# A nanobody against flavin prenyltransferase UbiX, residue by residue

The target is the flavin prenyltransferase UbiX from Candidatus Bathyarchaeota archaeon.

Target sequence: MRIIIGITGASGMIYAWRLLEVLRQKMLEVYVIMTHPAEKILIHELSKKPSEVYALATGYYDIDDLTSPIASGSQNFDAMVIVPCSMASAAAIANGISKNLLLRVADISLKEGRKLILVPRETPLSVIHLTNLLKIARAGAIVMPATPAFYHNPQEIKDLVDFIVGRILQRLGLNQELFEPWKGKII

Starting nanobody, numbered sequentially along the chain: QVQLVESGGGLVQAGDSLTLSCAASGRLSSIKAMGWFRQHPGKEREFVASISRKYGTEYYADSVKGRFTISRDDVKNMVYLQMNSLKPEDTAVYYCAAALRPGNLRAREEYDYWGQGTQVTVSS

Structure prediction before any mutation:
């Protein structure tokens, strides 16, 4: 299974980092595409260099390389996850704008019917943001905001992050042991 | 056009260290990553280590992780493979390779240019 992880310029780099840590353990081919704004936020939020993110993956592609095999569809991939997904990237995807490699791969995912998961992190949301997210959802992508639940009794920030990461794994068709599902009991 | 020349191979004993060097020449600005592969007799080339140019991201085969270190010198246009704690299983022809894009830097198919190789023999 070959997965593309897109990392864009929004708060929530910990979701991307944790997802890569977990995917590394699953013997999958994982490639990263990171926007230039995302590199700055990564350093700010996690004190990590882009090279540390790329070292968790099978490899990476340059955001500016529109000649990449994945840009033409000549190299197949099974799924794409954009985490975090900025509202600017969401707007571009919703309107078919593919000025960089990350947006091009998202566009290919939609037109080829490949699994696309977006993890937006924005509060509050404007009508423009909601309209763009609706367009993406109606185009067949999964819109999974970074809004973790609390019913799994989180004790630390990692437990909240692991709820979102675990939900991403489920929608990728992968097993997850990061949180316990709701069992329908109130105890 | 890129040309790659390996050096530093030879005969060593198990437990010894050896440093391989790779000199790159030609259109160096087009190179995005460099790596080392090795070929055991009668087998296909296998990945050893690689390093990306822009970010310096390093990848290692599991069989050499912790023992081998890849590094580069951008001033001299050199890439090195420091091989420590050598084992007889490390005996192979070692090839330097260069890629025009980062991609999957563990896969030999991603590399566009290759050196002629240098023999490393580790006696028990």
């Amino acid at each position: 299974m070959r997965i593309i992880i897109g990392i864009t310029g929004a708060s929530g780099m910990i979701y991307a980092w944790r997802l890569l840590e977990v995917l590394r353990q699953k013997m999958l081919e994982v490639y990263v595409i990171m926007t230039h704004p995302a590199e700055k936020i990564l350093i700010h939020e996690l004190s990590k260099k882009p090279s540390e993110v790329y070292a968790l993956a099978t490899g990476y592609y340059d955001i500016d390389d529109l000649t990449s095999p994945i840009a033409s569809g000549s190299q197949n991939f099974d799924a794409m996850v954009i985490v975090p997904c900025s509202m600017a990237s969401a707007a571009a995807i919703a309107n078919g704008i593919s000025k960089n490699l990350l947006l091009r791969v998202a566009d290919i995912s939609l037109k080829e019917g490949r699994k696309l998961i977006l993890v937006p992190r924005e509060t509050p949301l404007s009508v423009i943001h909601l309209t763009n997210l609706l367009k993406i959802a109606r185009a067949g992508a999964i819109v999974m905001p970074a809004t973790p639940a609390f019913y799994h009794n989180p004790q630390e920030i990692k437990d909240l992050v692991d709820f979102i990461v675990g939900r991403i794994l489920q929608r990728l068709g992968l097993n997850q042991e990061l949180f316990e599902p709701w069992k329908g009991k109130i105890i | 056009q890129v040309q790659l020349v390996e050096s530093g191979g030879g005969l060593v004993q198990a437990g010894d260290s050896l440093t391989l060097s790779c000199a790159a020449s030609g259109r160096l600005s087009s190179i995005k990553a460099m790596g080392w592969f090795r070929q055991h007799p009668g087998k296909e080339r296998e990945f050893v280590a690689s390093i990306s140019r822009k970010y310096g991201t390093e990848y290692y085969a599991d069989s050499v992780k912790g023992r081998f270190t890849i590094s580069r010198d951008d001033v001299k246009n050199m890439v090195y493979l420091q091989m420590n704690s050598l084992k007889p299983e490390d005996t192979a022809v070692y090839y330097c390779a260069a890629a025009l894009r980062p991609g999957n830097l563990r896969a030999r198919e991603e590399y566009d240019y290759w050196g002629q190789g240098t023999q490393v023999t580790v006696s028990s």

The structures and binding effects described here are all computed predictions; none has been measured.

## CDR3 against Tyr31 and the Asp65–Pro69 stretch

The first variant combines N104Y/R108S/E110Y, all in CDR3, and its predicted binding is much weaker than that of the starting design. In that design, Asn104 hydrogen-bonds to the target's Tyr31 and packs against it, while Arg108 and Glu110 have no steady target contact. The model gives no reliable placement for the new side chains. The larger Tyr104 may crowd the space beside Tyr31, but the three changes are not separated. The starting design remains the working design.

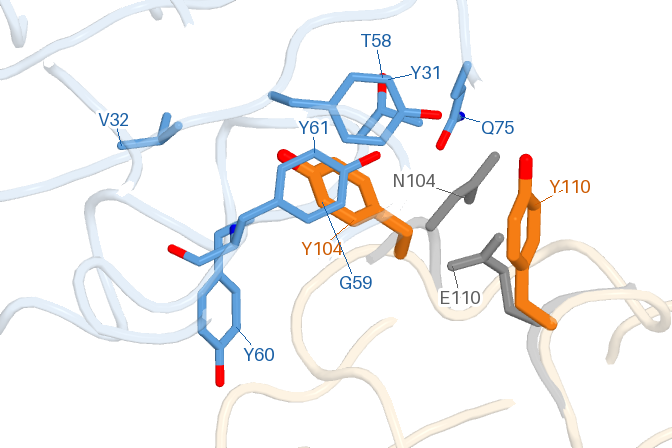
Close-up of N104Y and E110Y laid onto the earlier design's pose, near target residues Tyr31, Tyr60 and Tyr61, with old side chains gray, new ones orange and target residues blue. The close-ups each come from a single predicted structure, whose polar contacts are dashed; the text follows the consensus of the predictions, so the two can differ.

R101Y is a single change in CDR3, and it leaves predicted binding much weaker. Arg101 forms a salt bridge with the target's Asp65, hydrogen-bonds to Thr67, including its backbone, and packs on Pro69. Tyrosine is neutral, so it cannot replace the salt bridge, which probably accounts for much of the loss. The variant's own pose is too uncertain to show what Tyr101 does instead. Arg101 stays.

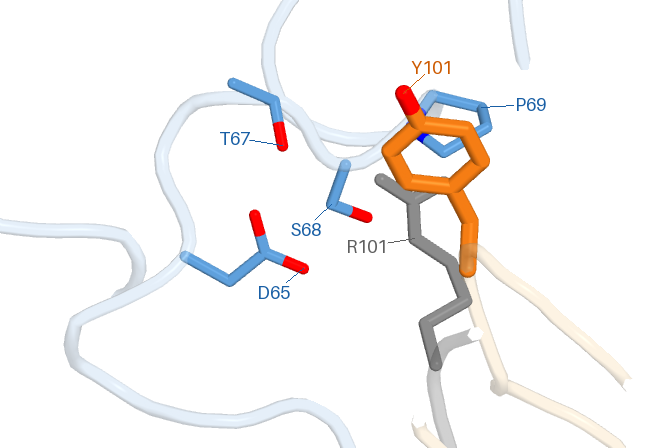
Close-up of R101Y beside target residues Asp65, Thr67, Ser68 and Pro69.

The next variant, R101G/P102R/R106N, also has much weaker predicted binding. It removes the Arg101 side chain altogether, and with it the contacts to Asp65, Thr67 and Pro69. Pro102 had packed on the target's Tyr60 and Asp62, and Arg106 had hydrogen-bonded to the backbone of Ala57 and Thr58 while packing on Thr58. No dependable pose shows what replaces these contacts. Losing the positive charge opposite Asp65 is a likely contributor, given the R101Y result, but the shares of the other two changes remain unknown. None is kept.

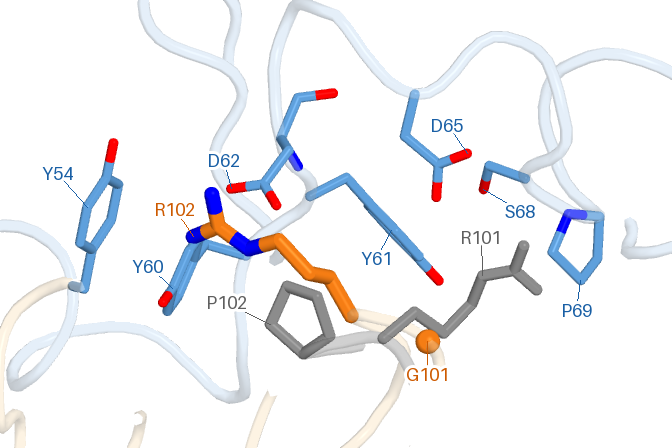
Close-up of R101G and P102R laid onto the earlier design's pose, near target residues Tyr60, Asp62, Asp65 and Pro69.

## CDR2 and the Gly103 turn around Tyr60

K54E/Y55G in CDR2, joined by G103E in CDR3, gives much weaker predicted binding. In the working design, Tyr55 hydrogen-bonds to the target's Glu39 and packs among Glu39, Pro50, Ser51, Tyr54 and Tyr60. Lys54 makes only a marginal contact with His36, and Gly103 pairs backbone to backbone with Tyr60. Glycine at 55 has no side chain to fill the space tyrosine occupied, a plausible source of loss. Still, the new pose is not trustworthy, and the variant cannot separate this change from G103E or K54E. The working design is unchanged.

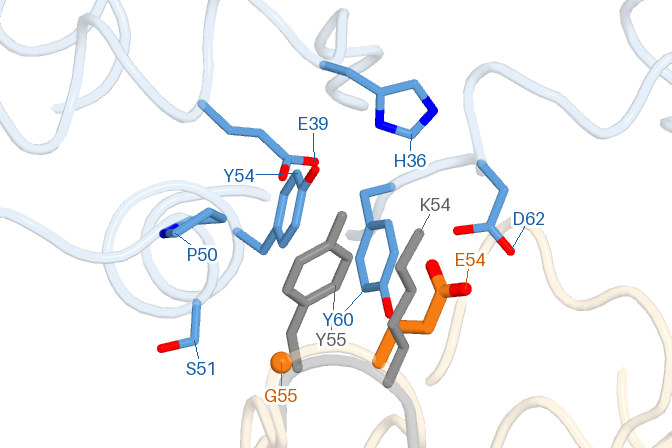
Close-up of K54E and Y55G laid onto the earlier design's pose, near target residues Glu39, Pro50, Ser51, Tyr54 and Tyr60.

With S52F/G103M, one change in each loop, predicted binding again comes out much weaker. Ser52 hydrogen-bonds to the target's Tyr60 and packs on it, and Gly103 makes its backbone hydrogen bond to the same residue. Phenylalanine cannot make the side-chain hydrogen bond that serine does, and both new residues are bulkier. Either change could disturb the contacts with Tyr60; the model settles on no clear arrangement that would tell them apart. Ser52 and Gly103 are retained.

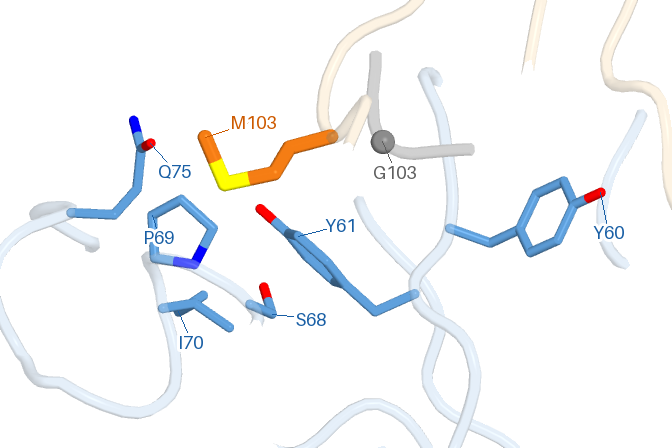
Close-up of G103M near target residues Tyr60, Tyr61, Pro69 and Gln75.

P102S, tested alone, leaves predicted binding essentially unchanged. Pro102 packs on the target's Tyr60 and Asp62. Ser102 keeps the packing on Tyr60, and its side chain hydrogen-bonds to the backbone of Tyr60 and Asp62. Elsewhere, the binder's Lys54 gains a salt bridge with Asp62. These additions bring no predicted benefit, and the contacts alone do not explain why. The working design keeps proline.

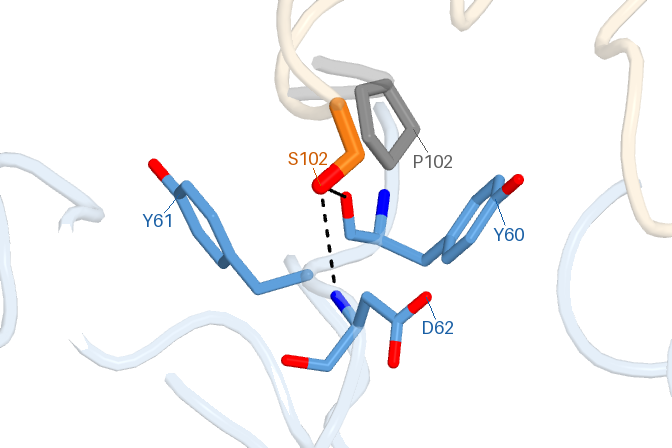
Close-up of P102S beside target residues Tyr60, Tyr61 and Asp62.

Y59K/R101E/G103L makes predicted binding much weaker. Tyr59, in CDR2, hydrogen-bonds through its side chain to the backbone of the target's Tyr54 and packs on that residue. Arg101 and Gly103 hold their contacts with the Asp65–Pro69 stretch and Tyr60. Glutamate at 101 would place a negative charge where arginine had paired with Asp65, so repulsion is a reasonable suspect. The predicted pose is again unclear, and the effects of the three changes cannot be divided. All three original residues stay.

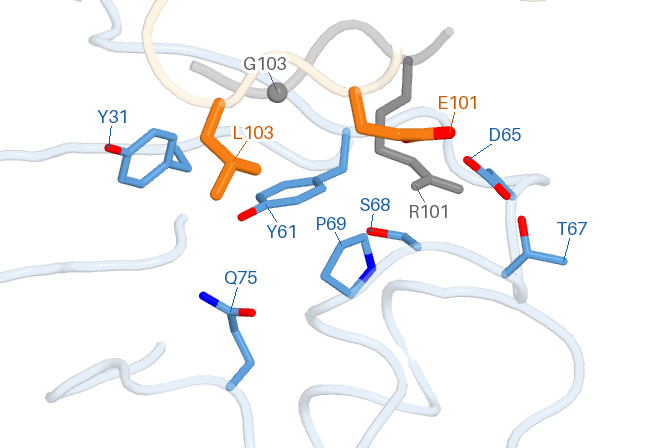
Close-up of R101E and G103L near target residues Tyr31, Tyr61, Asp65, Thr67 and Pro69.

## CDR2 along Ser51, Tyr54 and Ala55

S52T/T57V, both in CDR2, gives stronger predicted binding. Thr52 preserves the hydrogen bond to the target's Tyr60 and the packing on it. At 57, threonine had packed on Tyr54 and Ala55; valine touches both and also reaches Ser51 and Tyr60. The wider contact of a nonpolar side chain may help, although the pair was tested together and neither change can claim the gain. Both are carried into the working design.

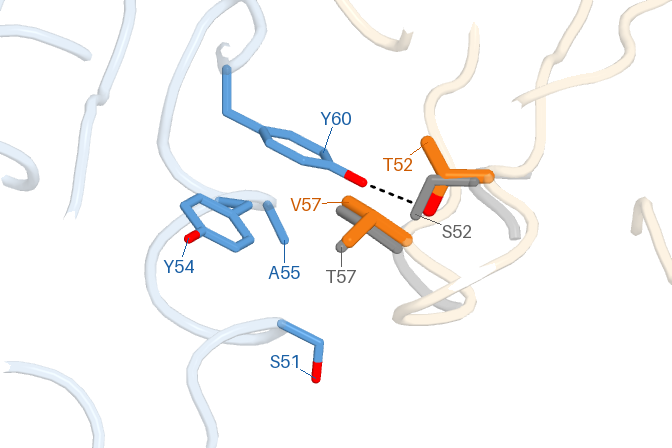
Close-up of S52T and T57V beside target residues Ser51, Tyr54, Ala55 and Tyr60.

G103V/N104S returns to CDR3, with much weaker predicted binding. Ser104 retains both the hydrogen bond to the target's Tyr31 and the packing on it. Val103 packs on Tyr31 and Tyr61, but the backbone hydrogen bond between residue 103 and Tyr60 is gone. The binder's Arg106 also comes close to the target's Arg24, a pairing of like charges. The lost backbone bond and this repulsion may both contribute, and the added packing does not compensate. Neither change is adopted.

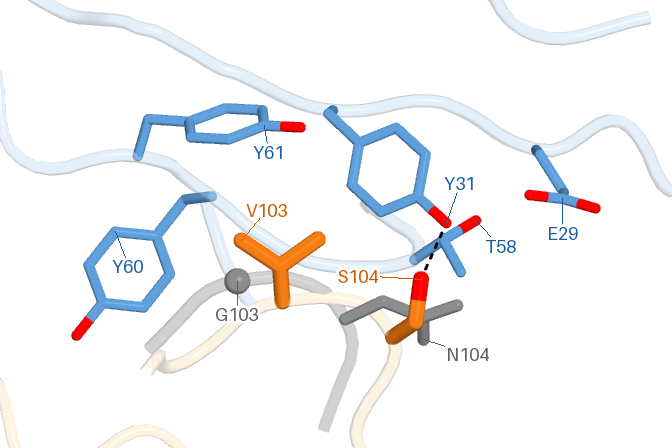
Close-up of G103V and N104S near target residues Tyr31, Thr58, Tyr60 and Tyr61.

Y59Q, a single change in CDR2, makes predicted binding weaker, though the drop is less severe than in the variant before it. Tyr59 had hydrogen-bonded to the backbone of the target's Tyr54. Gln59 bonds to the backbone of Thr58 instead, and Arg106 loses its own hydrogen bond to that backbone. The new bond thus comes at the cost of two others, which may explain the result. Tyr59 remains.

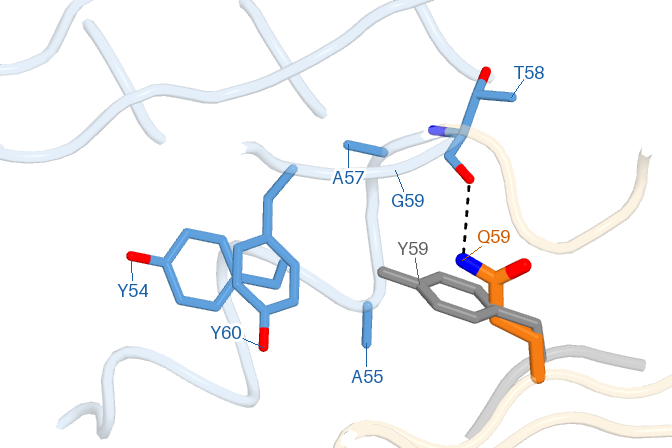
Close-up of Y59Q beside target residues Tyr54, Ala57, Thr58 and Gly59.

## CDR3 from Val102 to Arg106

K54L/P102V/R108S yields stronger predicted binding. Pro102 packs on the target's Tyr60 in the working design, whereas Val102 packs on Tyr60, Tyr61 and Asp62. Lys54 had only a marginal contact with Asp62, and Leu54 has no steady one; residue 108 touches nothing steadily before or after. Tyr59 gains packing on Thr58 and Gly59, while Arg106 loses its hydrogen bond to the Thr58 backbone. Broader nonpolar contact from Val102 is a plausible reason, but the three changes are untested apart. All three go forward.

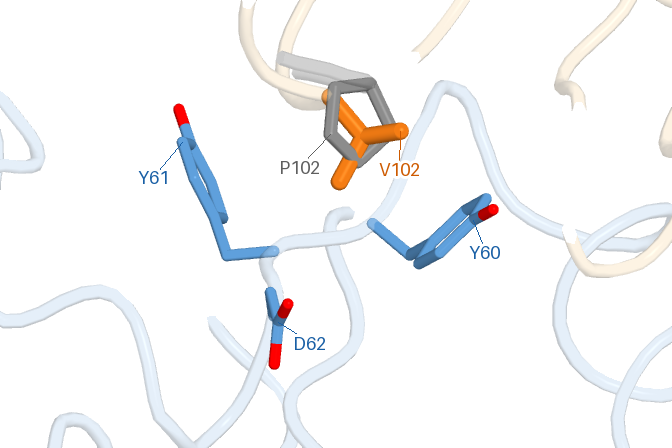
Close-up of P102V beside target residues Tyr60, Tyr61 and Asp62.

V57T/G103A leaves predicted binding much weaker. It restores the original threonine in CDR2, where Val57 packs on the target's Ser51, Tyr54, Ala55 and Tyr60, and it adds a methyl group at Gly103, the residue paired with the Tyr60 backbone. Threonine was present at 57 in the starting design, which had a readable pose, so the alanine is the likelier problem. That remains an inference, because this variant has no pose clear enough to check. Val57 and Gly103 stay.

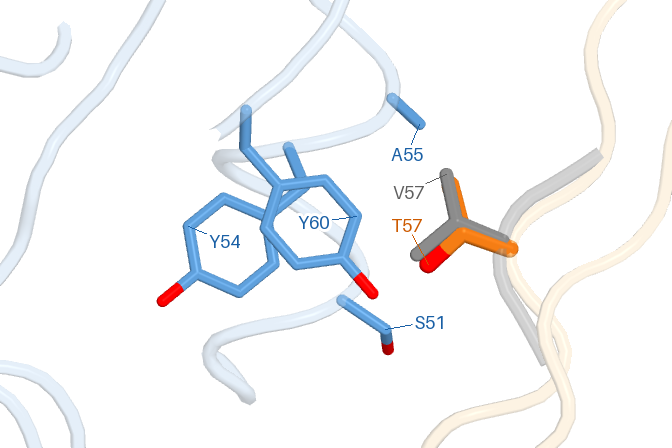
Close-up of V57T laid onto the earlier design's pose, beside target residues Ser51, Tyr54, Ala55 and Tyr60.

G103R tests position 103 by itself, and predicted binding is much weaker. Glycine's backbone hydrogen bond to the target's Tyr60 cannot be traced in the variant, whose placement is uncertain. Arginine is large and charged where glycine has no side chain, so crowding is the simplest explanation. Here the loss belongs to this one substitution. Glycine is kept.

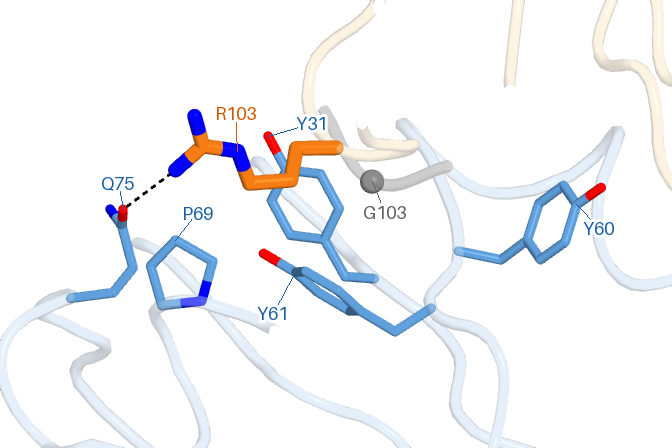
Close-up of G103R near target residues Tyr31, Tyr60, Tyr61, Pro69 and Gln75.

N104V, also a single change, makes predicted binding stronger. Asn104 both hydrogen-bonds to the target's Tyr31 and packs on it; Val104 gives up the bond and keeps the packing. Arg106 additionally packs on Thr58. A nonpolar side chain probably suits the aromatic face of Tyr31 better than a polar amide does. Val104 joins the working design.

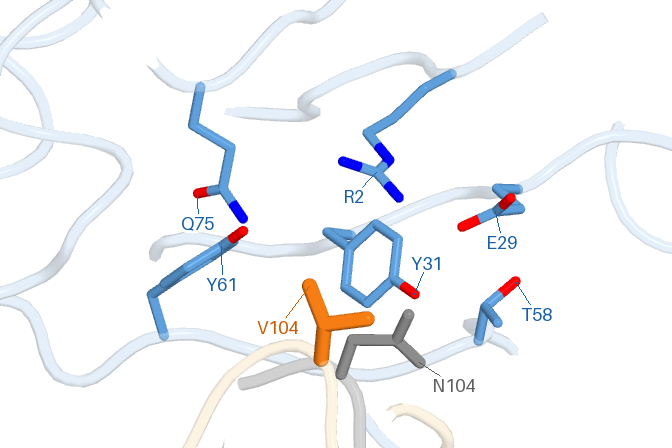
Close-up of N104V near target residues Tyr31, Thr58, Tyr61 and Gln75.

R106Y produces no real change in predicted binding. Arg106 packs on the target's Thr58. Tyr106 does too, and it also packs on Glu29 and hydrogen-bonds to Glu29 and Arg2. The contacts do not show why these extra interactions bring no gain. Arginine stays in place.

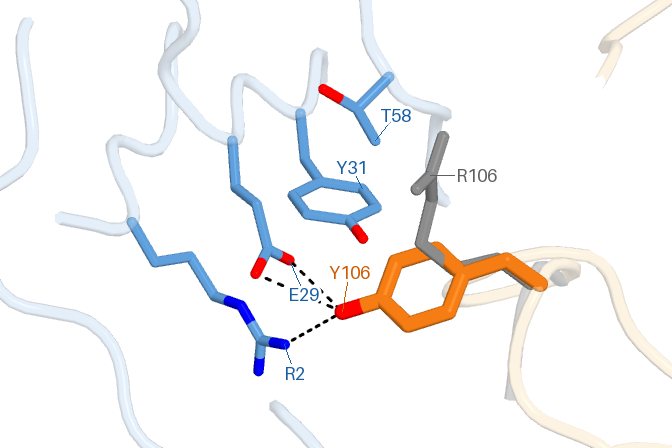
Close-up of R106Y beside target residues Arg2, Glu29, Tyr31 and Thr58.

Y59N/G103F gives much weaker predicted binding. Tyr59 hydrogen-bonds to the backbone of the target's Tyr54 and packs on Thr58 and Gly59, and Gly103 holds its backbone bond to Tyr60. Asparagine is smaller than tyrosine and lacks its aromatic ring, while phenylalanine adds bulk at 103. Either could do harm, and no firm pose separates them. Both original residues remain.

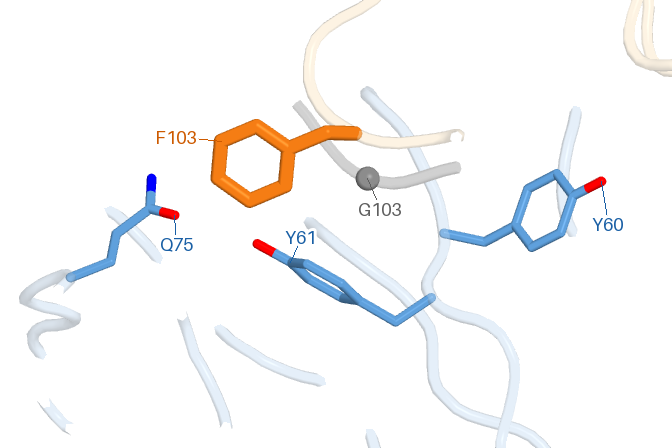
Close-up of G103F near target residues Tyr60, Tyr61 and Gln75.

## The complete interface

The best design is therefore the one reached with N104V. It carries S52T/K54L/T57V/P102V/N104V/R108S, and its predicted binding is much stronger than the starting design's.

Final nanobody: QVQLVESGGGLVQAGDSLTLSCAASGRLSSIKAMGWFRQHPGKEREFVASITRLYGVEYYADSVKGRFTISRDDVKNMVYLQMNSLKPEDTAVYYCAAALRVGVLRASEEYDYWGQGTQVTVSS

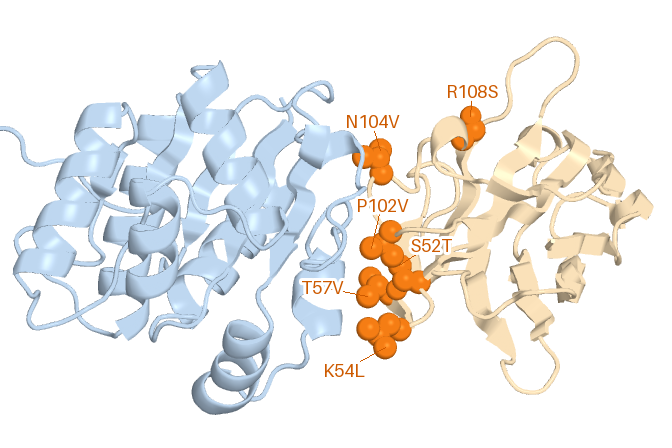
The whole final complex, with the target pale blue, the binder pale orange and the side chains that differ from the start shown as orange spheres.

## What this target wants from a binder

The predictions favor a positive charge at binder position 101, where arginine meets the target's Asp65 and Thr67; tyrosine alone there costs a great deal. They favor glycine at 103, beside Tyr60. Every variant that replaces it is much weaker, and arginine shows this in isolation.

Tyrosine suits position 59, since glutamine alone weakens predicted binding. Tyr55 makes a broad set of contacts, though its only replacement came with other changes. At 52, a small hydroxyl side chain keeps the hydrogen bond to Tyr60.

Compact nonpolar side chains look favorable around the target's tyrosines. Valine at 104 has the clearest support, from a variant that changes nothing else. Valine at 57 and at 102 arrived in successful combinations, so their individual value is less certain. Position 102 also accepts serine in place of proline, and 106 accepts arginine or tyrosine, with little predicted difference.

What to avoid is any side chain at 103, and the loss of the positive charge at 101. New hydrogen bonds are no guarantee of improvement: P102S and R106Y both gain them without a predicted benefit.